Client: How does a nanobody grip a largely helical surface where greasy side chains lie among acidic ones? My target is a Fido domain-containing protein, possibly just one domain of it.

Target sequence: MIIRLTCEAVIAINESVTGPDHGLDSRDLLESAVGEPFQTWGGDDFHPTLVEKAAVLLRGIASNHPFRDGNKRTSWLSCVNFLALNESPLDRAKIDPILAGHMVLNVVKGEISYQDVAVWLAEHLQ

Starting nanobody: EVQLVESGGGLVQAGGSLRLFCAASGFTVRNGLMAWLRQAPGKRREWVATIIGSSVIEYADSVKDRFTISRDNAKNTVSLQMNSLKPEDTAIYFCARKTLRRLGRVPEIGDYWGQGTQVTVSS

This is the structural model for those sequences.
């Protein structure tokens, strides 16, 4: 059973990285991003692996842009927390934050696929 | 059919340089996760460098600042420039394409890799 990150948890993450500049511009866009990892078709999971779900969550928050500010940082930390919540934490000591930002930017721009992000996440688990 | 062919290995004196090449066919290196690994005699294969997309590049600590991974999308190749080589860099070097397999809830990494190219660094 994969434990979902709630919209409220993602909002709390955004508040922590933006401080006084925090703001949720669209709850519908946030709900879409948080829900996408768990979409099914005919009862089959579109994104069956934990790391695919984490990658889709990261892309969804960053691309949907539900917050006034901090969407990229929020997407990354949501991915980190989602994996930790599911007993598969990233080895954060191995990960350069600047590189993580570049990865988020590249998946939003379509330069890398969310599947490529998922492989990278798998390689960086503890 | 996915194929990876490494080349450019050889014998070099410590402090010297080599450039390795990985020619890919059956897929494009443009947006894929490509890596270099190496296996020294009597040791397990170890990760050296990874390139994803245009700007996501990582190196093992042991080669950081000496090795440079790059790709040429027009030639569908990945290369590894190796400078300031040390005897401990002696190994068979492999180019790899890494993918996820969907066999259950636990992620599994599926690899394609070639036969490798020998790099020998004499002291």
């Amino acid at each position: 059973m994969i434990i979902r990150l709630t919209c409220e948890a993602v909002i709390a993450i955004n508040e922590s990285v933006t401080g006084p500049d925090h703001g949720l511009d669209s709850r519908d866009l946030l709900e879409s991003a948080v829900g996408e990892p768990f979409q099914t078709w005919g009862g089959d999971d579109f994104h069956p692996t934990l790391v695919e779900k984490a990658a889709v969550l990261l892309r969804g928050i960053a691309s949907n842009h539900p917050f006034r500010d901090g969407n990229k940082r929020t997407s990354w930390l949501s991915c980190v927390n989602f994996l930790a919540l599911n007993e598969s934490p990233l080895d954060r000591a191995k990960i350069d934050p600047i590189l993580a930002g570049h990865m988020v930017l590249n998946v939003v721009k379509g330069e890398i696929s969310y599947q490529d992000v998922a492989v990278w996440l798998a390689e960086h688990l503890q | 059919e996915v194929q990876l062919v490494e080349s450019g290995g050889g014998l070099v004196q410590a402090g010297g340089s080599l450039r390795l090449f990985c020619a890919a066919s059956g897929f494009t290196v443009r947006n894929g996760l490509m890596a270099w690994l190496r296996q020294a005699p009597g040791k397990r294969r170890e990760w050296v460098a990874t390139i994803i997309g245009s700007s996501v590049i990582e190196y093992a600590d042991s080669v950081k600042d000496r090795f440079t991974i790059s790709r040429d999308n027009a030639k569908n190749t990945v290369s590894l420039q190796m400078n300031s080589l040390k005897p401990e860099d002696t190994a068979i070097y492999f180019c790899a394409r890494k993918t996820l397999r969907r066999l259950g809830r636990v992620p599994e990494i599926g690899d394609y890799w070639g036969q490798g190219t020998q790099v020998t660094v004499s002291s």

Consultant: It has to cover the nonpolar patches while offering partners to the polar groups it takes out of water. In the starting model, CDR1 and CDR2 gather around target W120, while CDR3 reaches target V51, E52 and E123. Numbering runs sequentially along each chain, with no antibody scheme. All structures and binding outcomes here are computed, not measured.

Client: Take L100I with R102Y, in CDR3. L100 rests against target V51, E52, A118 and V119, while R102 meets target P48 and forms a salt bridge with E52.

Consultant: The pair is predicted to impair binding severely. No reliable pose emerges, so new contacts are unknown. Tyrosine cannot keep the salt bridge, a plausible cost, though reshaping the leucine may also matter.

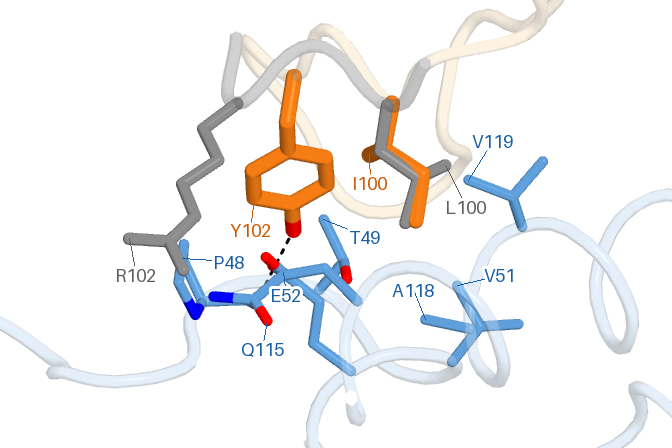
L100I and R102Y near target V51, E52 and V119, with old side chains gray, new ones orange and target residues blue. In every panel, a dashed line is a polar contact in that particular model; the description keeps to bonds found in a majority of the models.

Client: What about L100D and R102G, at those same contacts?

Consultant: This step is computed to be highly unfavorable, again without a trustworthy pose. It probably hurts to bring an acid toward target E52 while removing that residue's positive partner.

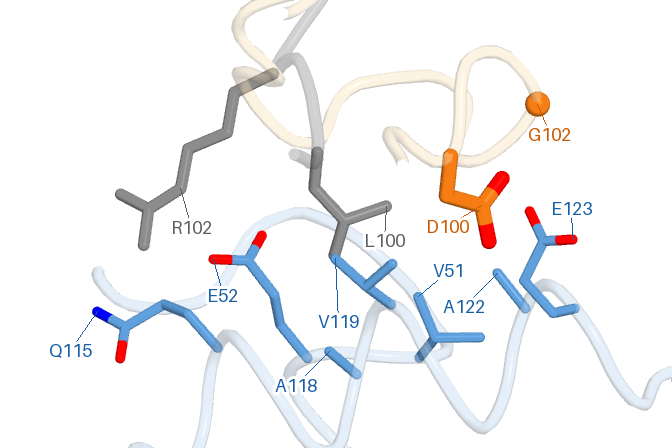
L100D and R102G, overlaid on the earlier pose, beside target V51, E52 and A118.

Client: And L33I with G104R? L33, in CDR1, lies on target V119 and W120; G104, in CDR3, grazes target P48 and T49.

Consultant: Predicted binding is about unchanged, so the start stays. I33 trades target W120 for D116, R104 finds no lasting partner, and R102 leaves target P48. These shifts appear tolerable together.

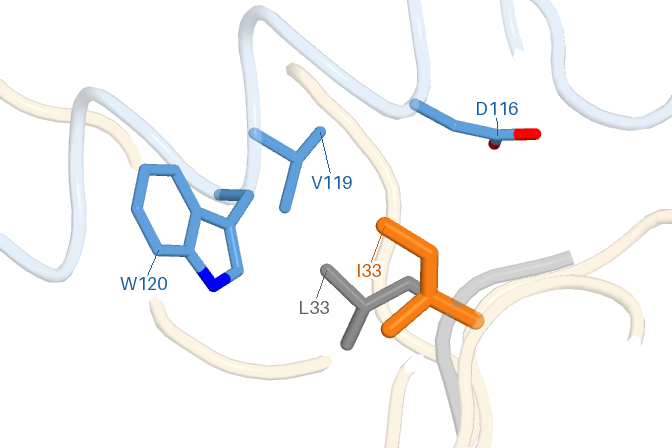
L33I with target D116, V119 and W120.

Client: How about R97Y and I109K in CDR3? R97 has no stable target contact, and I109 leans on target A122.

Consultant: They are predicted to impair binding greatly, and the complex cannot be placed with confidence. Lysine may suit that nonpolar contact poorly, or R97 may support the loop's shape.

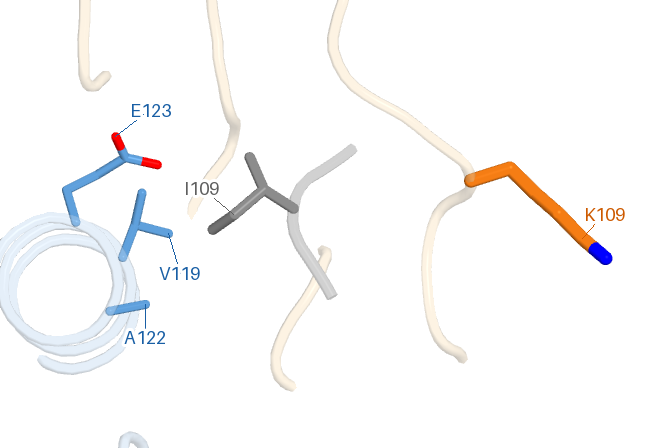
I109K, overlaid on the earlier pose, near target A122 and E123.

Client: Suppose G53M comes with R102W. G53, in CDR2, brushes target E111 and I112, and R102 pairs with target E52.

Consultant: That is computed to be strongly unfavorable, with no dependable pose. The lost charge pair is again a suspect, as is added bulk at either position.

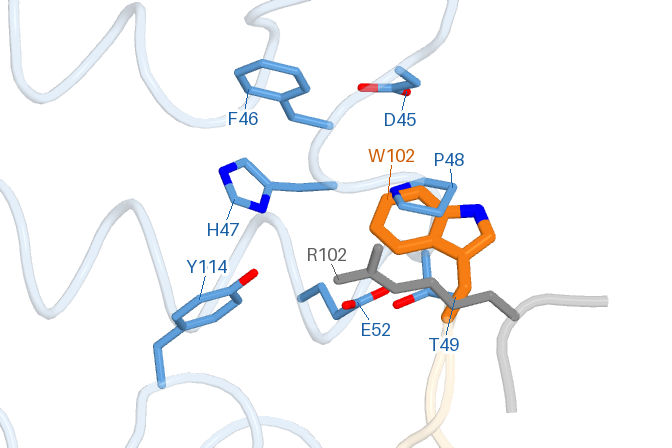
R102W, overlaid on the earlier pose, near target P48, T49 and E52.

Client: What of I52V and L100V? I52, in CDR2, sits against target I112 and W120, and L100 spans the patch around target V51 and V119.

Consultant: These edits are predicted to impair binding, though less drastically. The pose is uncertain, but the shorter side chains may fail to reach their nonpolar partners.

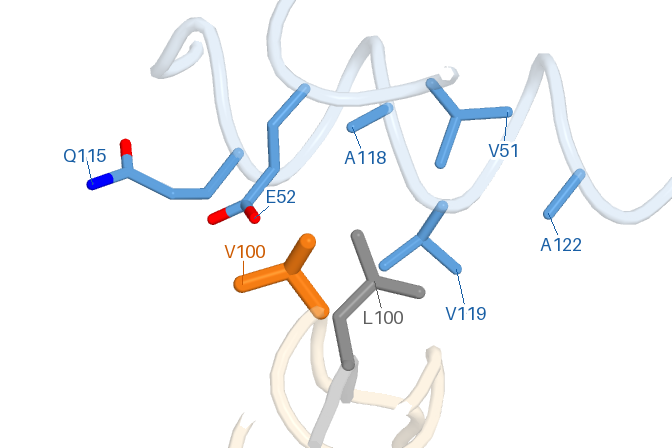
L100V among target V51, E52, A118 and V119.

Client: Then I52L, at that same contact, with R105V? In CDR3, R105 touches target M1 and I2 and hydrogen-bonds to the M1 backbone.

Consultant: This step is predicted to improve binding and becomes the best design so far. L52 keeps target I112 and W120 and adds D116. V105 retains target I2 and makes a backbone-to-backbone hydrogen bond with target L50. Either the leucine's fit or that bond could explain the gain.

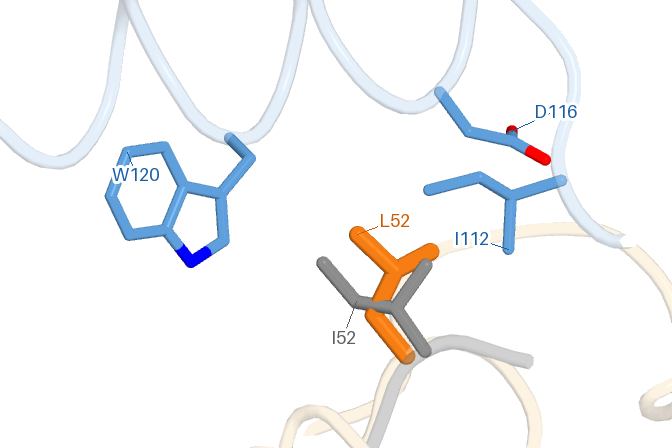
I52L with target I112, D116 and W120.

Client: From there, what do V105R and P107A do? V105 has those contacts with target I2 and L50, and P107 rests on target V51.

Consultant: They are computed to be favorable, and both carry forward. The restored R105 only skims the target, A107 settles on target T49, and binder L100 and I109 pick up target A118 and E123, respectively. Removing proline may let CDR3 seat differently, although this step does not isolate that edit.

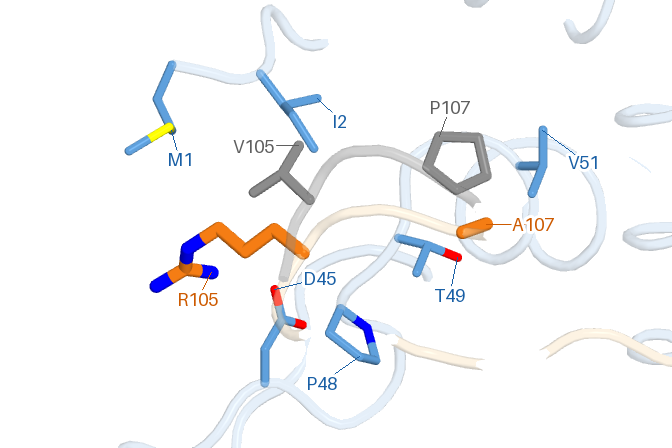
V105R and P107A near target M1, I2, T49 and V51.

Client: Consider R102M and R105W. R102 contacts target P48 and E52, while R105 lightly touches target M1 and P48 through L50.

Consultant: Binding is predicted to be sharply impaired, and no credible pose remains. Two positive charges disappear near an acidic surface, including the partner of target E52, which may be the reason.

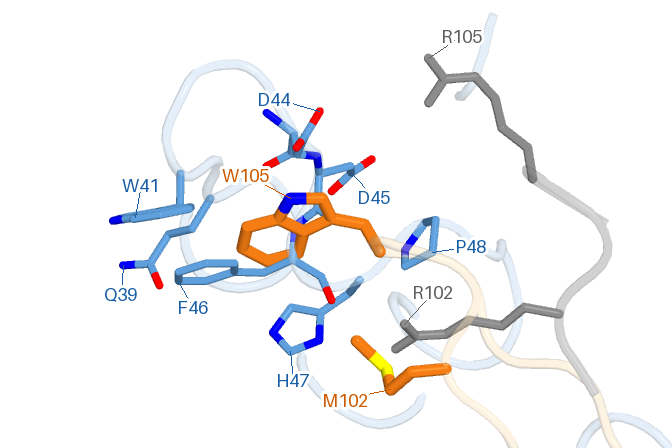
R102M and R105W, overlaid on the earlier pose, near target W41, D45 and P48.

Client: What about G53H and E58L in CDR2? G53 grazes target I112; E58 lies on target L99 and hydrogen-bonds to W120 and H124.

Consultant: The combination is computed to be unfavorable. H53 gains hydrogen bonds to target N106 and E111, but binder S54 loses its bond to E111. L58 touches target L99 and H124 without glutamate's hydrogen bonds. The new polar contacts apparently do not repay those lost.

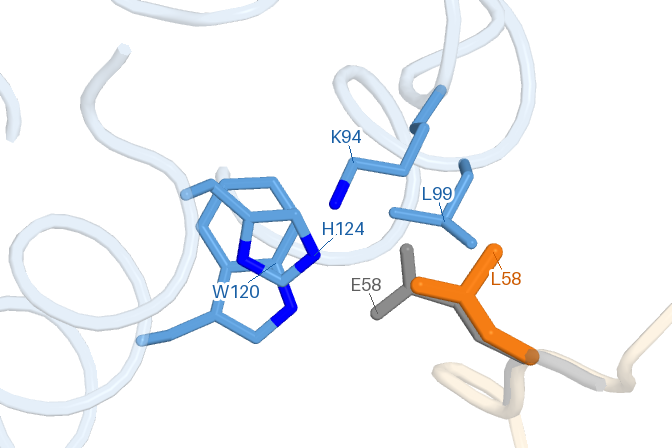
E58L with target L99, W120 and H124.

Client: And L52Y with I57V? L52 contacts target I112, D116 and W120, whereas I57 hardly reaches target L99.

Consultant: They are predicted to impair binding heavily. Y52 keeps only target W120, and V57 has no persistent contact. The hydrogen bonds from binder S54 to target E111 and binder E58 to target W120 vanish, suggesting that the large ring displaces CDR2.

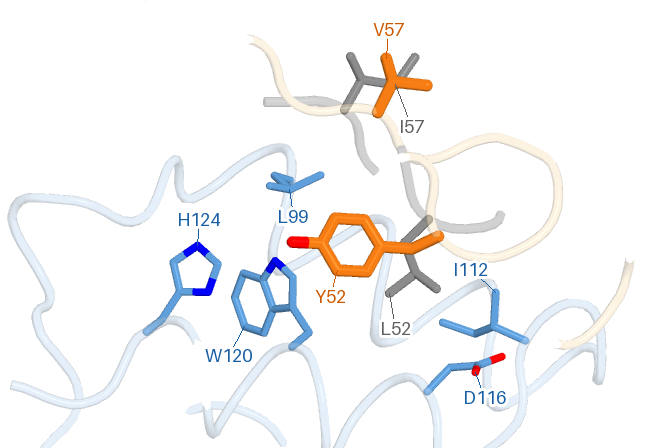
L52Y and I57V near target L99, I112 and W120.

Client: How do N31S and E58D fare? N31, in CDR1, skims target E111, I112 and D116, and E58 bonds to target W120 and H124.

Consultant: The computed effect is roughly neutral, and neither is kept. S31 brushes target D116; D58 stays on target L99 but loses both hydrogen bonds. Those bonds therefore seem dispensable, at least while an acid occupies the position.

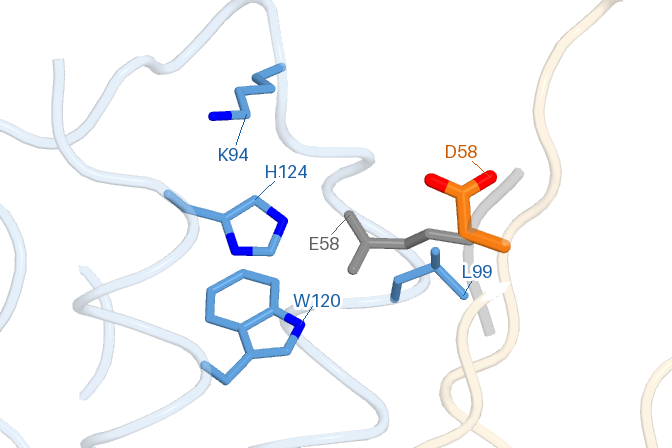
E58D with target K94, L99, W120 and H124.

Client: What about G32K and I109V? G32, in CDR1, just reaches target D116, and I109 lies against target A122 and E123.

Consultant: This pair is predicted to improve binding, giving a new best design so far. K32 still only grazes target D116, and V109 keeps the same partners. Elsewhere, binder N31 gains packing with target I112, and R105 with target I2. Lysine's attraction to the nearby acid might help, but the contacts do not settle the cause.

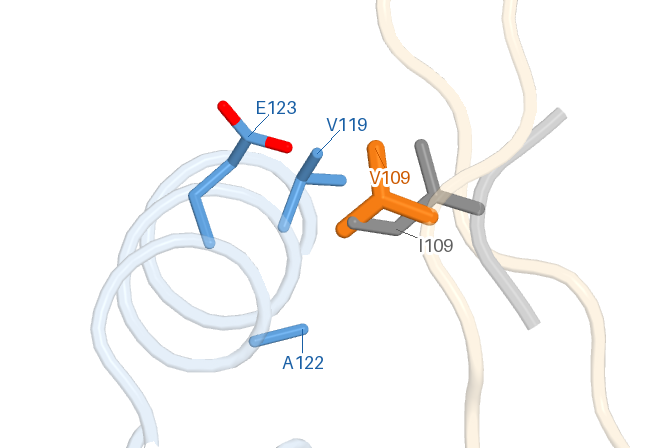
I109V beside target V119, A122 and E123.

Client: Take N31Y with L100I. N31 now touches target I112 and hydrogen-bonds to the E111 backbone; L100 covers target V51, E52, A118 and V119.

Consultant: These edits are computed to be unfavorable. Y31 leans on target E111 without the hydrogen bond, and I100 keeps only target A118 and V119. Leucine's branching may bridge this patch better, though either edit could be responsible.

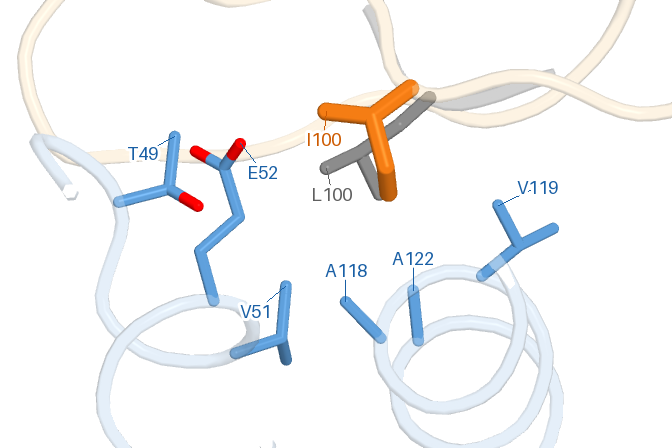
L100I among target V51, E52, A118 and V119.

Client: And K98G with T99V in CDR3? K98 lies along target E123, and T99 brushes target V119.

Consultant: That step is predicted to impair binding markedly. Both new residues make only glancing contact with target V119. Glycine removes packing and a positive charge beside target E123 and may loosen the loop, making it the likelier cause.

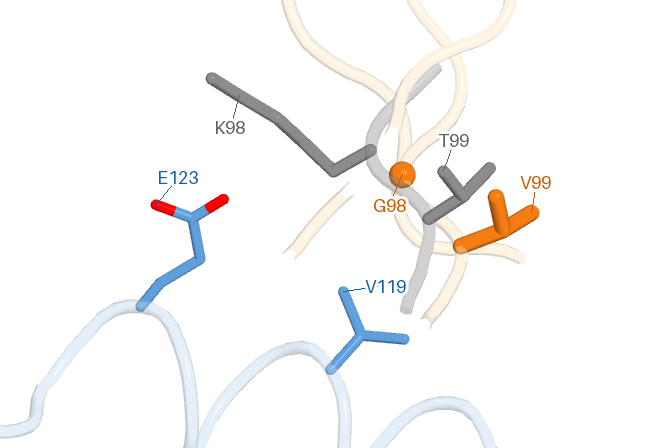
K98G and T99V with target V119 and E123.

Client: What of T99I and L100K? T99 has that light contact, and L100 bridges target V51, E52, A118 and V119.

Consultant: They are computed to be very unfavorable. I99 still just grazes target V119. K100 forms a salt bridge with target E52 but abandons the nonpolar patch, and binder R105 loses target I2. A new charge pair seemingly cannot replace that packing.

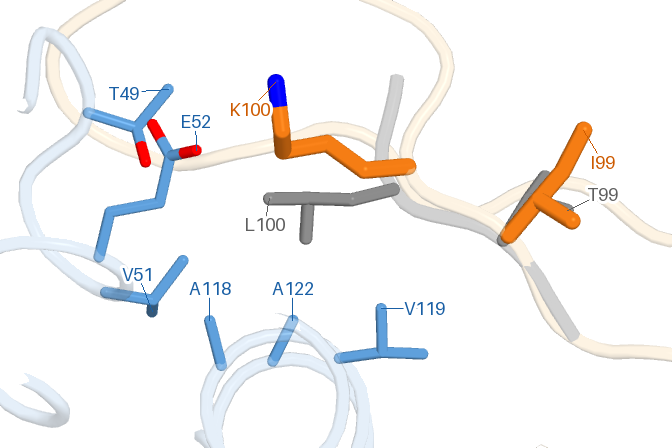
T99I and L100K near target V51, E52 and V119.

Client: How about S55N and A107M? S55, in CDR2, touches target H102 and hydrogen-bonds to N106; A107 sits on target T49.

Consultant: The pair is predicted to impair binding severely. N55 keeps both partners and adds a backbone hydrogen bond to target H102, while M107 reaches target T49 and V51. However, binder R105 loses target I2 and its backbone bond with L50, and V109 loses target A122. Methionine may be wedging CDR3 away.

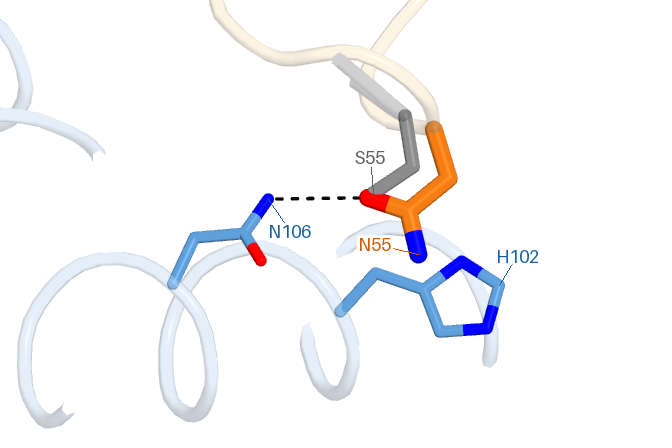
S55N with target H102 and N106.

Client: Which design comes out best overall?

Consultant: The one carrying G32K, I52L, P107A and I109V. It is predicted to bind far better than the start, with moderate confidence in the modelled interface.

Its sequence: EVQLVESGGGLVQAGGSLRLFCAASGFTVRNKLMAWLRQAPGKRREWVATILGSSVIEYADSVKDRFTISRDNAKNTVSLQMNSLKPEDTAIYFCARKTLRRLGRVAEVGDYWGQGTQVTVSS

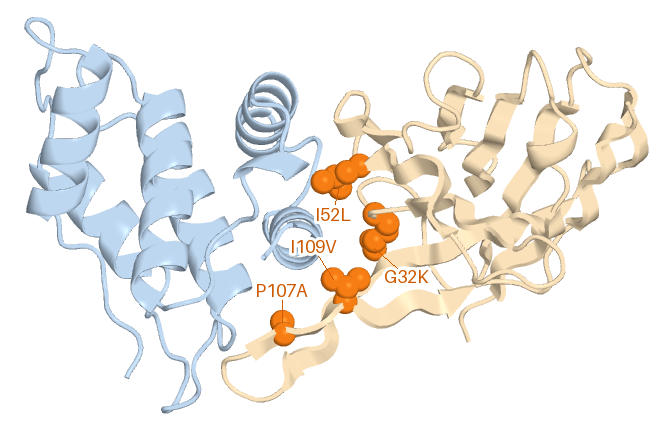
The whole final complex, with the target pale blue, the binder pale orange and side chains that differ from the start as orange spheres.

Client: So what does this target want from a binder?

Consultant: The predictions favor well-fitted aliphatic side chains bordered by polar and positive ones, though paired edits make individual roles inferences. In CDR3, they favor L100 across target V51, A118 and V119, with R102 paired to target E52 and K98 beside target E123. Compact A107 and V109 accompany a loop whose backbone at R105 bonds to target L50.

Around target W120, the models favor nonpolar L33, L52 and V56, with an acid at binder position 58. Small polar N31, S54 and S55 supply hydrogen bonds to target E111 and N106, and K32 sits near target D116.

The predictions argue against shortening, rebranching or charging L100, removing the positive charge at binder position 98 or 102, and adding bulk at binder positions 52, 53 or 107, where a larger side chain may cost its neighbors their contacts.